# Designing a nanobody against a Euzebya carrier domain

A surface that mixes acidic and hydrophobic side chains poses a chemical problem: a binder must cover the nonpolar groups without leaving the nearby carboxylates stripped of water and unpaired. The target here, a carrier domain-containing protein from Euzebya, presents such a surface, mostly on helices.

Target sequence: MTGDEIYSLLAPRLQAVLALDALPAPTARFDEDLHADSLDLVEVVEGVEQDLADAGVRVRLPEDELRDLETVRDAAEAFAALTRKEPK

Starting nanobody (VHH): QVQLVESGGGLVQAGGSLRLSCAASGRTSSINAIGWFRQAQGKEREFVATIESLLGRTYYTNSVKGRFTISRDDATNTVYLQMNSLKPEDTAIYYCAAIEGGRLRDFLGGTAPDYWGQGTQVTVSS

All structures and binding outcomes below come from computational prediction, not from measurement. Residues are numbered sequentially along each chain, without an antibody numbering scheme. Mutations are always in the binder, and each variant is compared with the parent sequence, the best design up to that point.

## The CDR2 tip and the CDR3 loop

Leu55Ala + Arg103Lys is expected to be a much weaker binder than the starting design. The binder's Leu55, in CDR2, rests against the target's Ser38, Val42 and Leu66, while its Arg103, in CDR3, forms salt bridges with the target's Asp37 and Asp40 and leans on Leu39. The variant has no reliable placement, so explanations are inferences: alanine covers less nonpolar surface, and lysine lacks the broad guanidinium group suited to bridging two carboxylates.

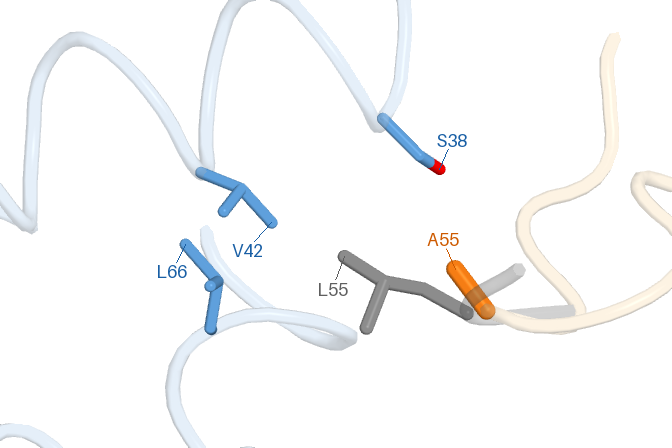
Leu55Ala overlaid on the parent pose near the target's Ser38, Val42 and Leu66, with the old side chain gray, the new one orange and target residues blue. Throughout, dashed lines are the polar contacts of just the one model drawn; only those that persist from model to model count as bonds in the text.

The calculation strongly disfavors Leu55His + Leu104Tyr, leaving its pose uncertain. Histidine brings a polar ring to the target's Val42 and Leu66, plausibly a poor match. The binder's Leu104 only grazes the target's Asp37, but tyrosine's bulk could also matter.

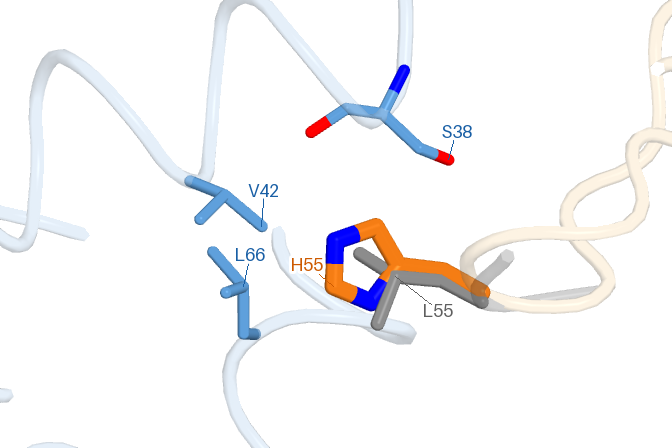
Leu55His overlaid on the parent pose, with the target's Ser38, Val42 and Leu66.

Arg57His + Arg103His + Leu104Lys is also expected to bind far more weakly, and finds no dependable pose. In the parent, CDR2's Arg57 pairs with the target's Asp31, lies against Leu41 and Arg67, and hydrogen-bonds to the backbone of Leu66, Arg67 and Leu69. Histidine is shorter and mostly neutral, so it probably cannot replace either arginine.

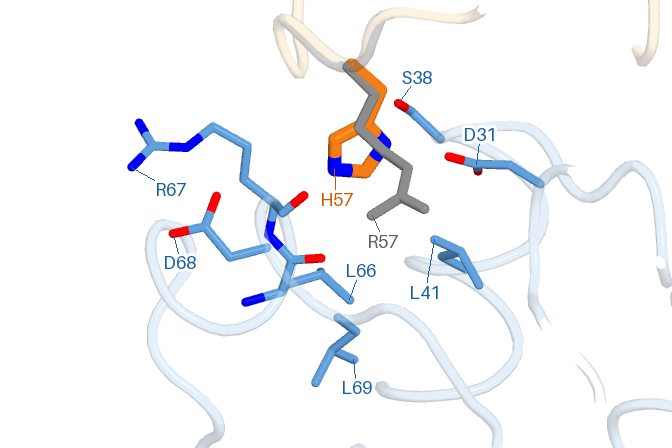
Arg57His overlaid on the parent pose, with target residues including Asp31, Leu41, Leu66, Arg67 and Leu69.

## Around the target's Ser38 and Asp31

Ala33Leu + Glu52Asp is expected to be a stronger binder. The binder's Glu52, in CDR2, touches the target's Ser38 and hydrogen-bonds to both its side chain and backbone; the shorter Asp52 keeps just the side-chain bond. Position 33, in CDR1, makes no lasting target contact before or after. These contacts do not explain the gain, and neither mutation can be credited alone. Both carry forward into the new parent sequence.

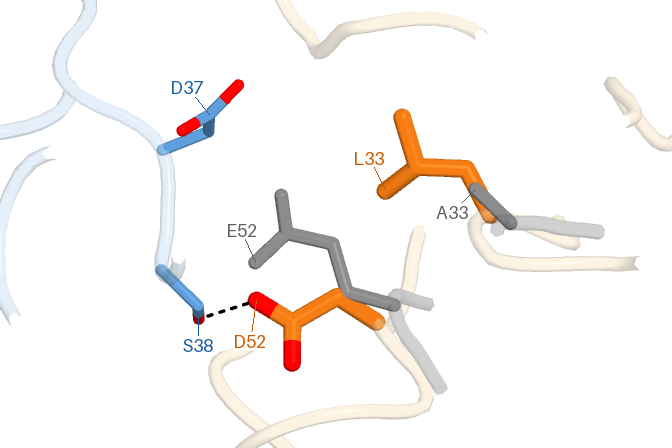
Glu52Asp and Ala33Leu, with the target's Asp37 and Ser38.

Arg57Ser + Tyr59Asp is heavily disfavored by the calculation and cannot be placed with confidence. In this parent, Arg57 no longer pairs with the target's Asp31 but retains its backbone hydrogen bonds, which serine is probably too short to make. Tyr59, also in CDR2, lies against Asp31, where an aspartate would bring like charges together.

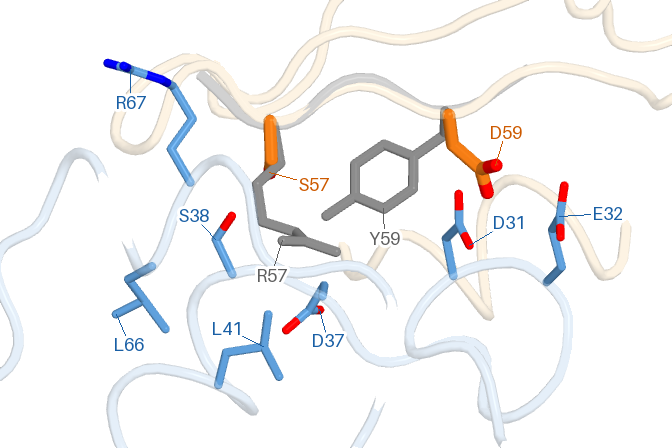
Arg57Ser and Tyr59Asp overlaid on the parent pose, with target residues including Asp31, Leu41, Leu66 and Arg67.

## The target's Asp37, Asp40 and the backbone near Arg67

With Tyr59Phe + Arg103Met + Leu104Val, a much weaker binder is expected, again without a settled pose. Methionine cannot form Arg103's salt bridges to the target's Asp37 and Asp40, a likely cost. Phenylalanine removes Tyr59's hydroxyl, and branched valine might disturb the backbone hydrogen bond that Leu104 now makes to Asp37.

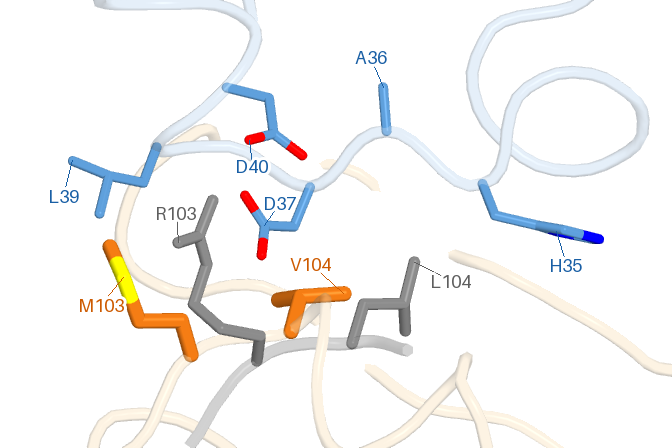
Arg103Met and Leu104Val overlaid on the parent pose, with target residues including Asp37, Leu39 and Asp40.

The calculation strongly disfavors Arg57Phe + Arg105Val and gives it no clear placement. Phenylalanine has no side-chain donors for the target backbone that Arg57 engages, and valine cannot keep the salt bridge from CDR3's Arg105 to the target's Asp40. Either loss may contribute.

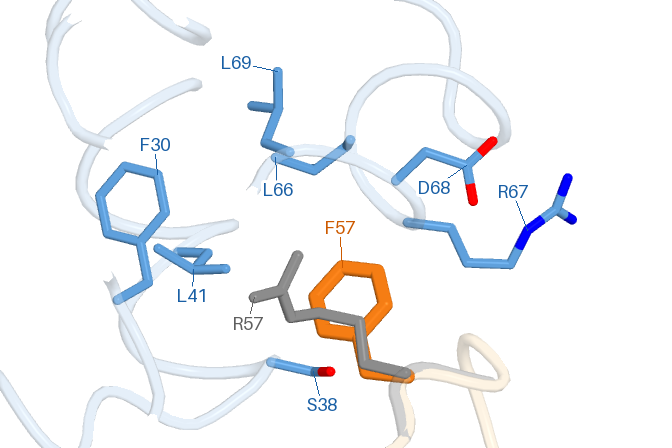
Arg57Phe overlaid on the parent pose, with target residues including Leu41, Leu66, Arg67 and Leu69.

## The target's Leu39 and His35, and the rest of CDR3

Leu54His + Gly56Ser + Leu108Ile is expected to be a far weaker binder, with an uncertain pose. CDR2's Leu54 nestles against the target's Ser38 and Leu39, where a polar ring may fit badly. The binder's Gly56 and Leu108 only brush the target's Arg67 and His35, respectively, although replacing glycine can restrict a loop's shape.

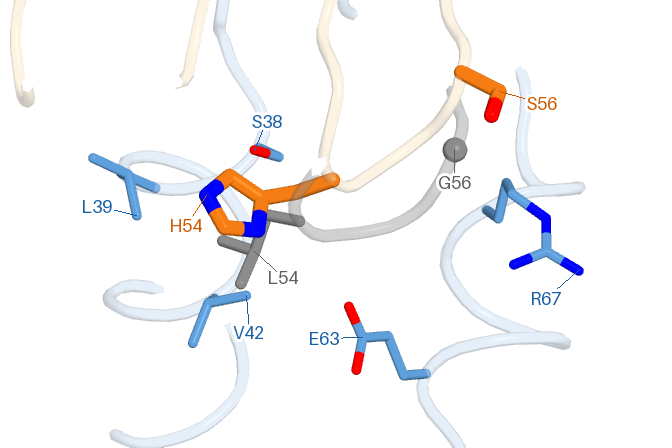
Leu54His and Gly56Ser, with target residues including Ser38, Leu39, Val42 and Arg67.

Ile99Thr + Leu108Arg + Asp114Asn is expected to be a far stronger binder. Where Leu108 merely skims the target's His35, Arg108 forms a salt bridge with Asp31. Positions 99 and 114, also in CDR3, have no lasting target contact in either form, and Arg103 loses its packing against Asp37 while keeping both salt bridges. The new ion pair is a plausible cause, though no variant isolates it, and removing Asp114's charge may also suit this acidic target. All three mutations join the parent sequence.

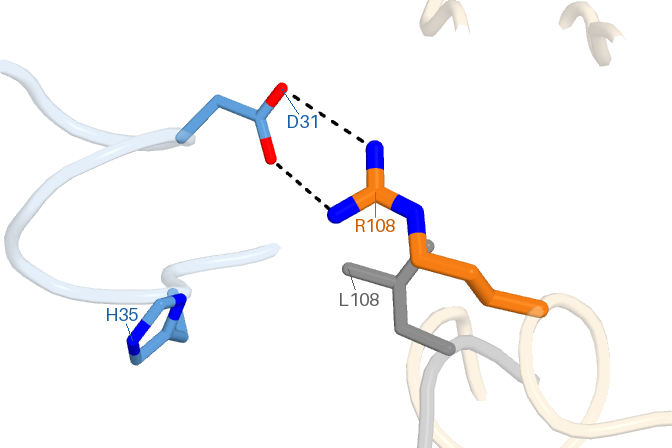
Leu108Arg, with the target's Asp31 and His35.

## The surface around the target's Val42

Leu54Trp + Arg103Lys is sharply disfavored by the calculation, with no trustworthy pose. The parent's Leu54 now reaches the target's Val42 as well as Ser38 and Leu39, and tryptophan may be too large there. Lysine at 103 preserves the charge but perhaps not the geometry for engaging both Asp37 and Asp40.

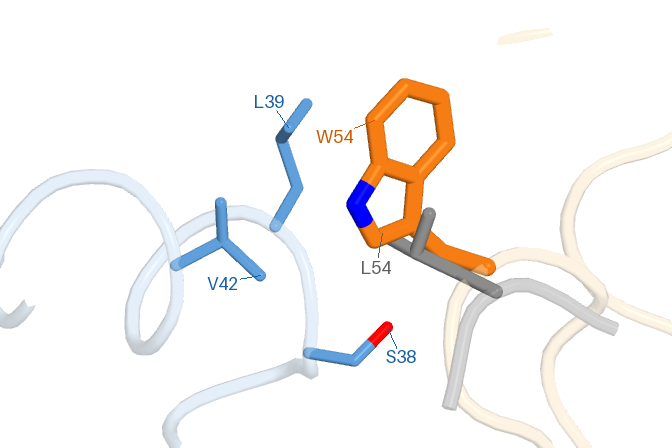
Leu54Trp, with the target's Ser38, Leu39 and Val42.

Leu54Gly + Arg103His + Arg108Asn is expected to bind much more weakly, and its placement is unresolved. Glycine removes the side chain covering the target's Leu39 and Val42, while the other mutations take away the charges paired with Asp37, Asp40 and Asp31.

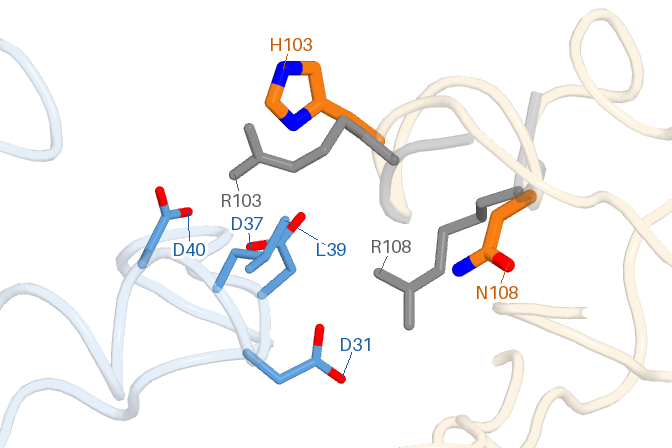
Arg103His and Arg108Asn overlaid on the parent pose, with the target's Asp31, Asp37, Leu39 and Asp40.

The calculation strongly disfavors Leu54Asn + Leu55Phe + Arg57Gly, which lacks a reliable pose. Asparagine makes a nonpolar contact polar, and glycine removes Arg57's hydrogen-bonding side chain. Phenylalanine may crowd the space where Leu55 meets the target's Ser38, Val42, Leu66 and now Glu63.

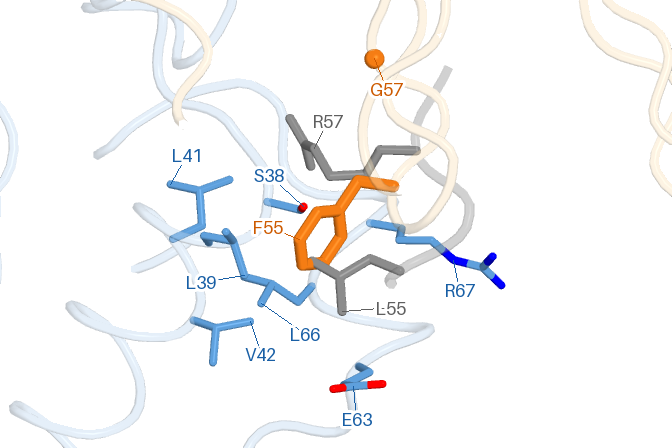
Leu55Phe and Arg57Gly, with target residues including Val42, Glu63, Leu66 and Arg67.

For Leu55Ile + Tyr59Arg, the expectation is a much weaker binder with no well-defined pose. Isoleucine is as hydrophobic as leucine but branches nearer the backbone, so shape may matter. Arginine might seem suited to the target's Asp31, but Arg108 already pairs with it, and the change removes Tyr59's ring contact there and its hydroxyl, now hydrogen-bonded to Ser38.

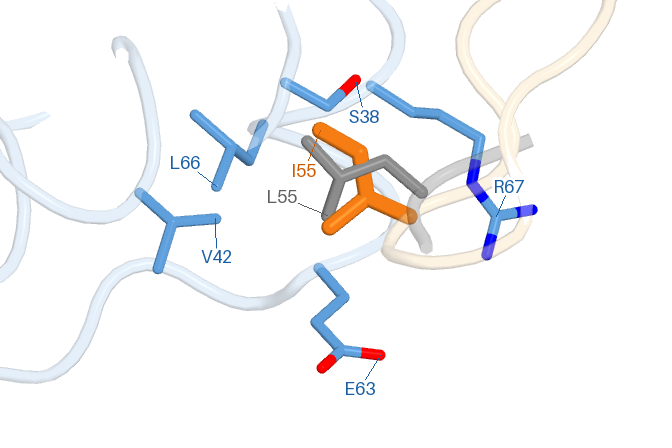
Leu55Ile overlaid on the parent pose, with target residues including Ser38, Val42, Glu63 and Leu66.

## CDR3 away from the target

Thr99Ile + Gly102Asp + Gly109Ser is strongly disfavored by the calculation. None of these positions, including the reverted 99, holds a target contact before or after, so contacts offer no explanation. The glycines may permit a loop shape that presents Arg103 and Arg108, or the added negative charge may be unwelcome.

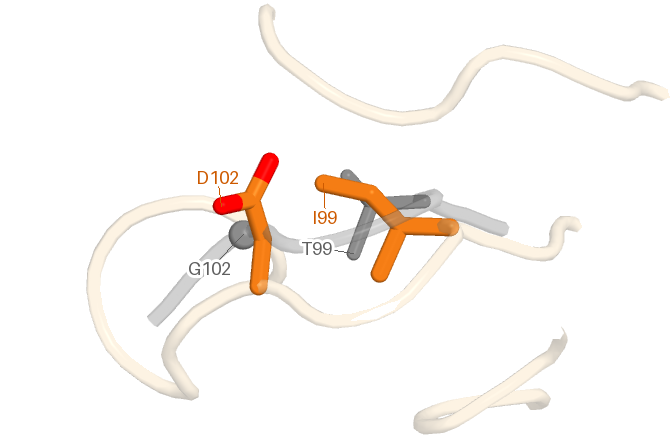
Thr99Ile and Gly102Asp, with no target residue near enough to be drawn.

## Binder positions 54 and 104

Leu54Tyr + Leu104Arg is expected to be a far weaker binder and has no firm placement. Tyrosine may fit the target's Ser38, Leu39 and Val42 less well than leucine. Leu104 lies against Asp37, but an arginine there could compete with Arg103 for that carboxylate.

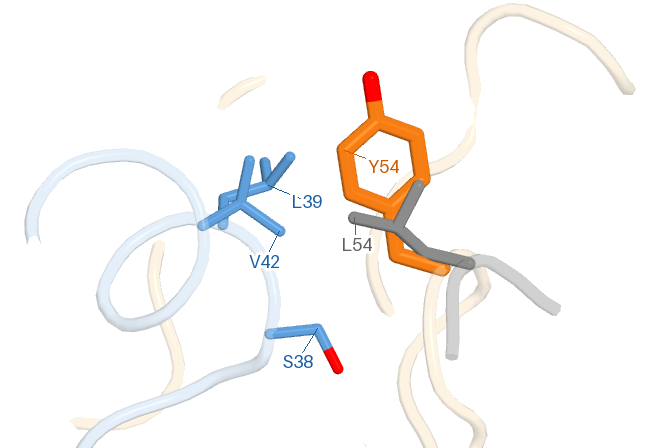
Leu54Tyr, with the target's Ser38, Leu39 and Val42.

The calculation likewise heavily disfavors Leu54Phe + Leu104Asp, leaving the pose in doubt. Phenylalanine is nonpolar but flatter and larger than leucine, and aspartate at 104 would probably repel the target's Asp37.

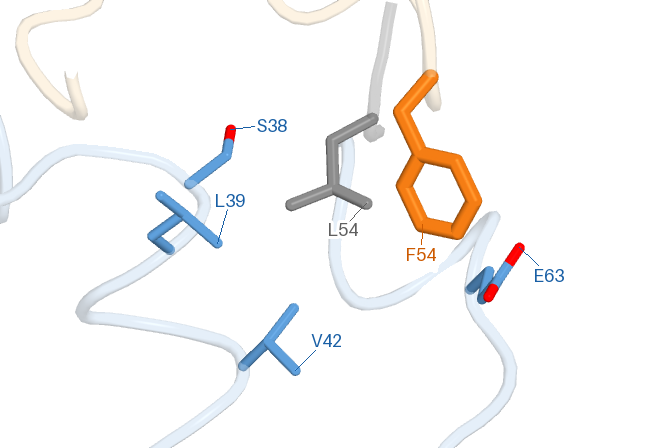
Leu54Phe overlaid on the parent pose, with the target's Ser38, Leu39, Val42 and Glu63.

## What this target wants from a binder

The best design overall carries Ala33Leu + Glu52Asp + Ile99Thr + Leu108Arg + Asp114Asn. It is expected to be a far stronger binder than the start, and its interface is predicted with confidence.

Final sequence: QVQLVESGGGLVQAGGSLRLSCAASGRTSSINLIGWFRQAQGKEREFVATIDSLLGRTYYTNSVKGRFTISRDDATNTVYLQMNSLKPEDTAIYYCAATEGGRLRDFRGGTAPNYWGQGTQVTVSS

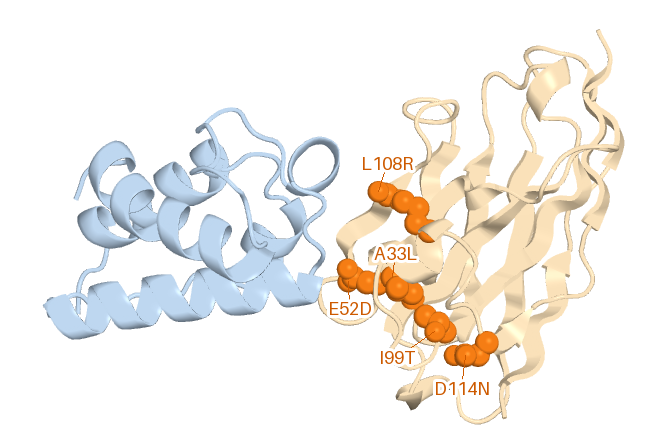
The whole final complex, with the target pale blue, the binder pale orange and side chains that differ from the start as orange spheres.

The predictions favor leucines at binder positions 54 and 55, covering the target's Leu39, Val42 and Leu66, with Asp52 and Tyr59 hydrogen-bonding to the target's Ser38. Around these, they favor long, positive side chains: Arg57 for the backbone of the target's Leu66, Arg67 and Leu69, Arg103 for Asp37 and Asp40, Arg108 for Asp31, and framework Lys65 for Glu32. The binder's Leu104 adds a contact with Asp37.

They disfavor variants that shrink, enlarge or reshape the CDR2 leucines, replace Arg57 or Arg103, put acids beside the target's aspartates, or alter the loop glycines tested. Because every variant combines mutations, these position-by-position preferences remain inferences.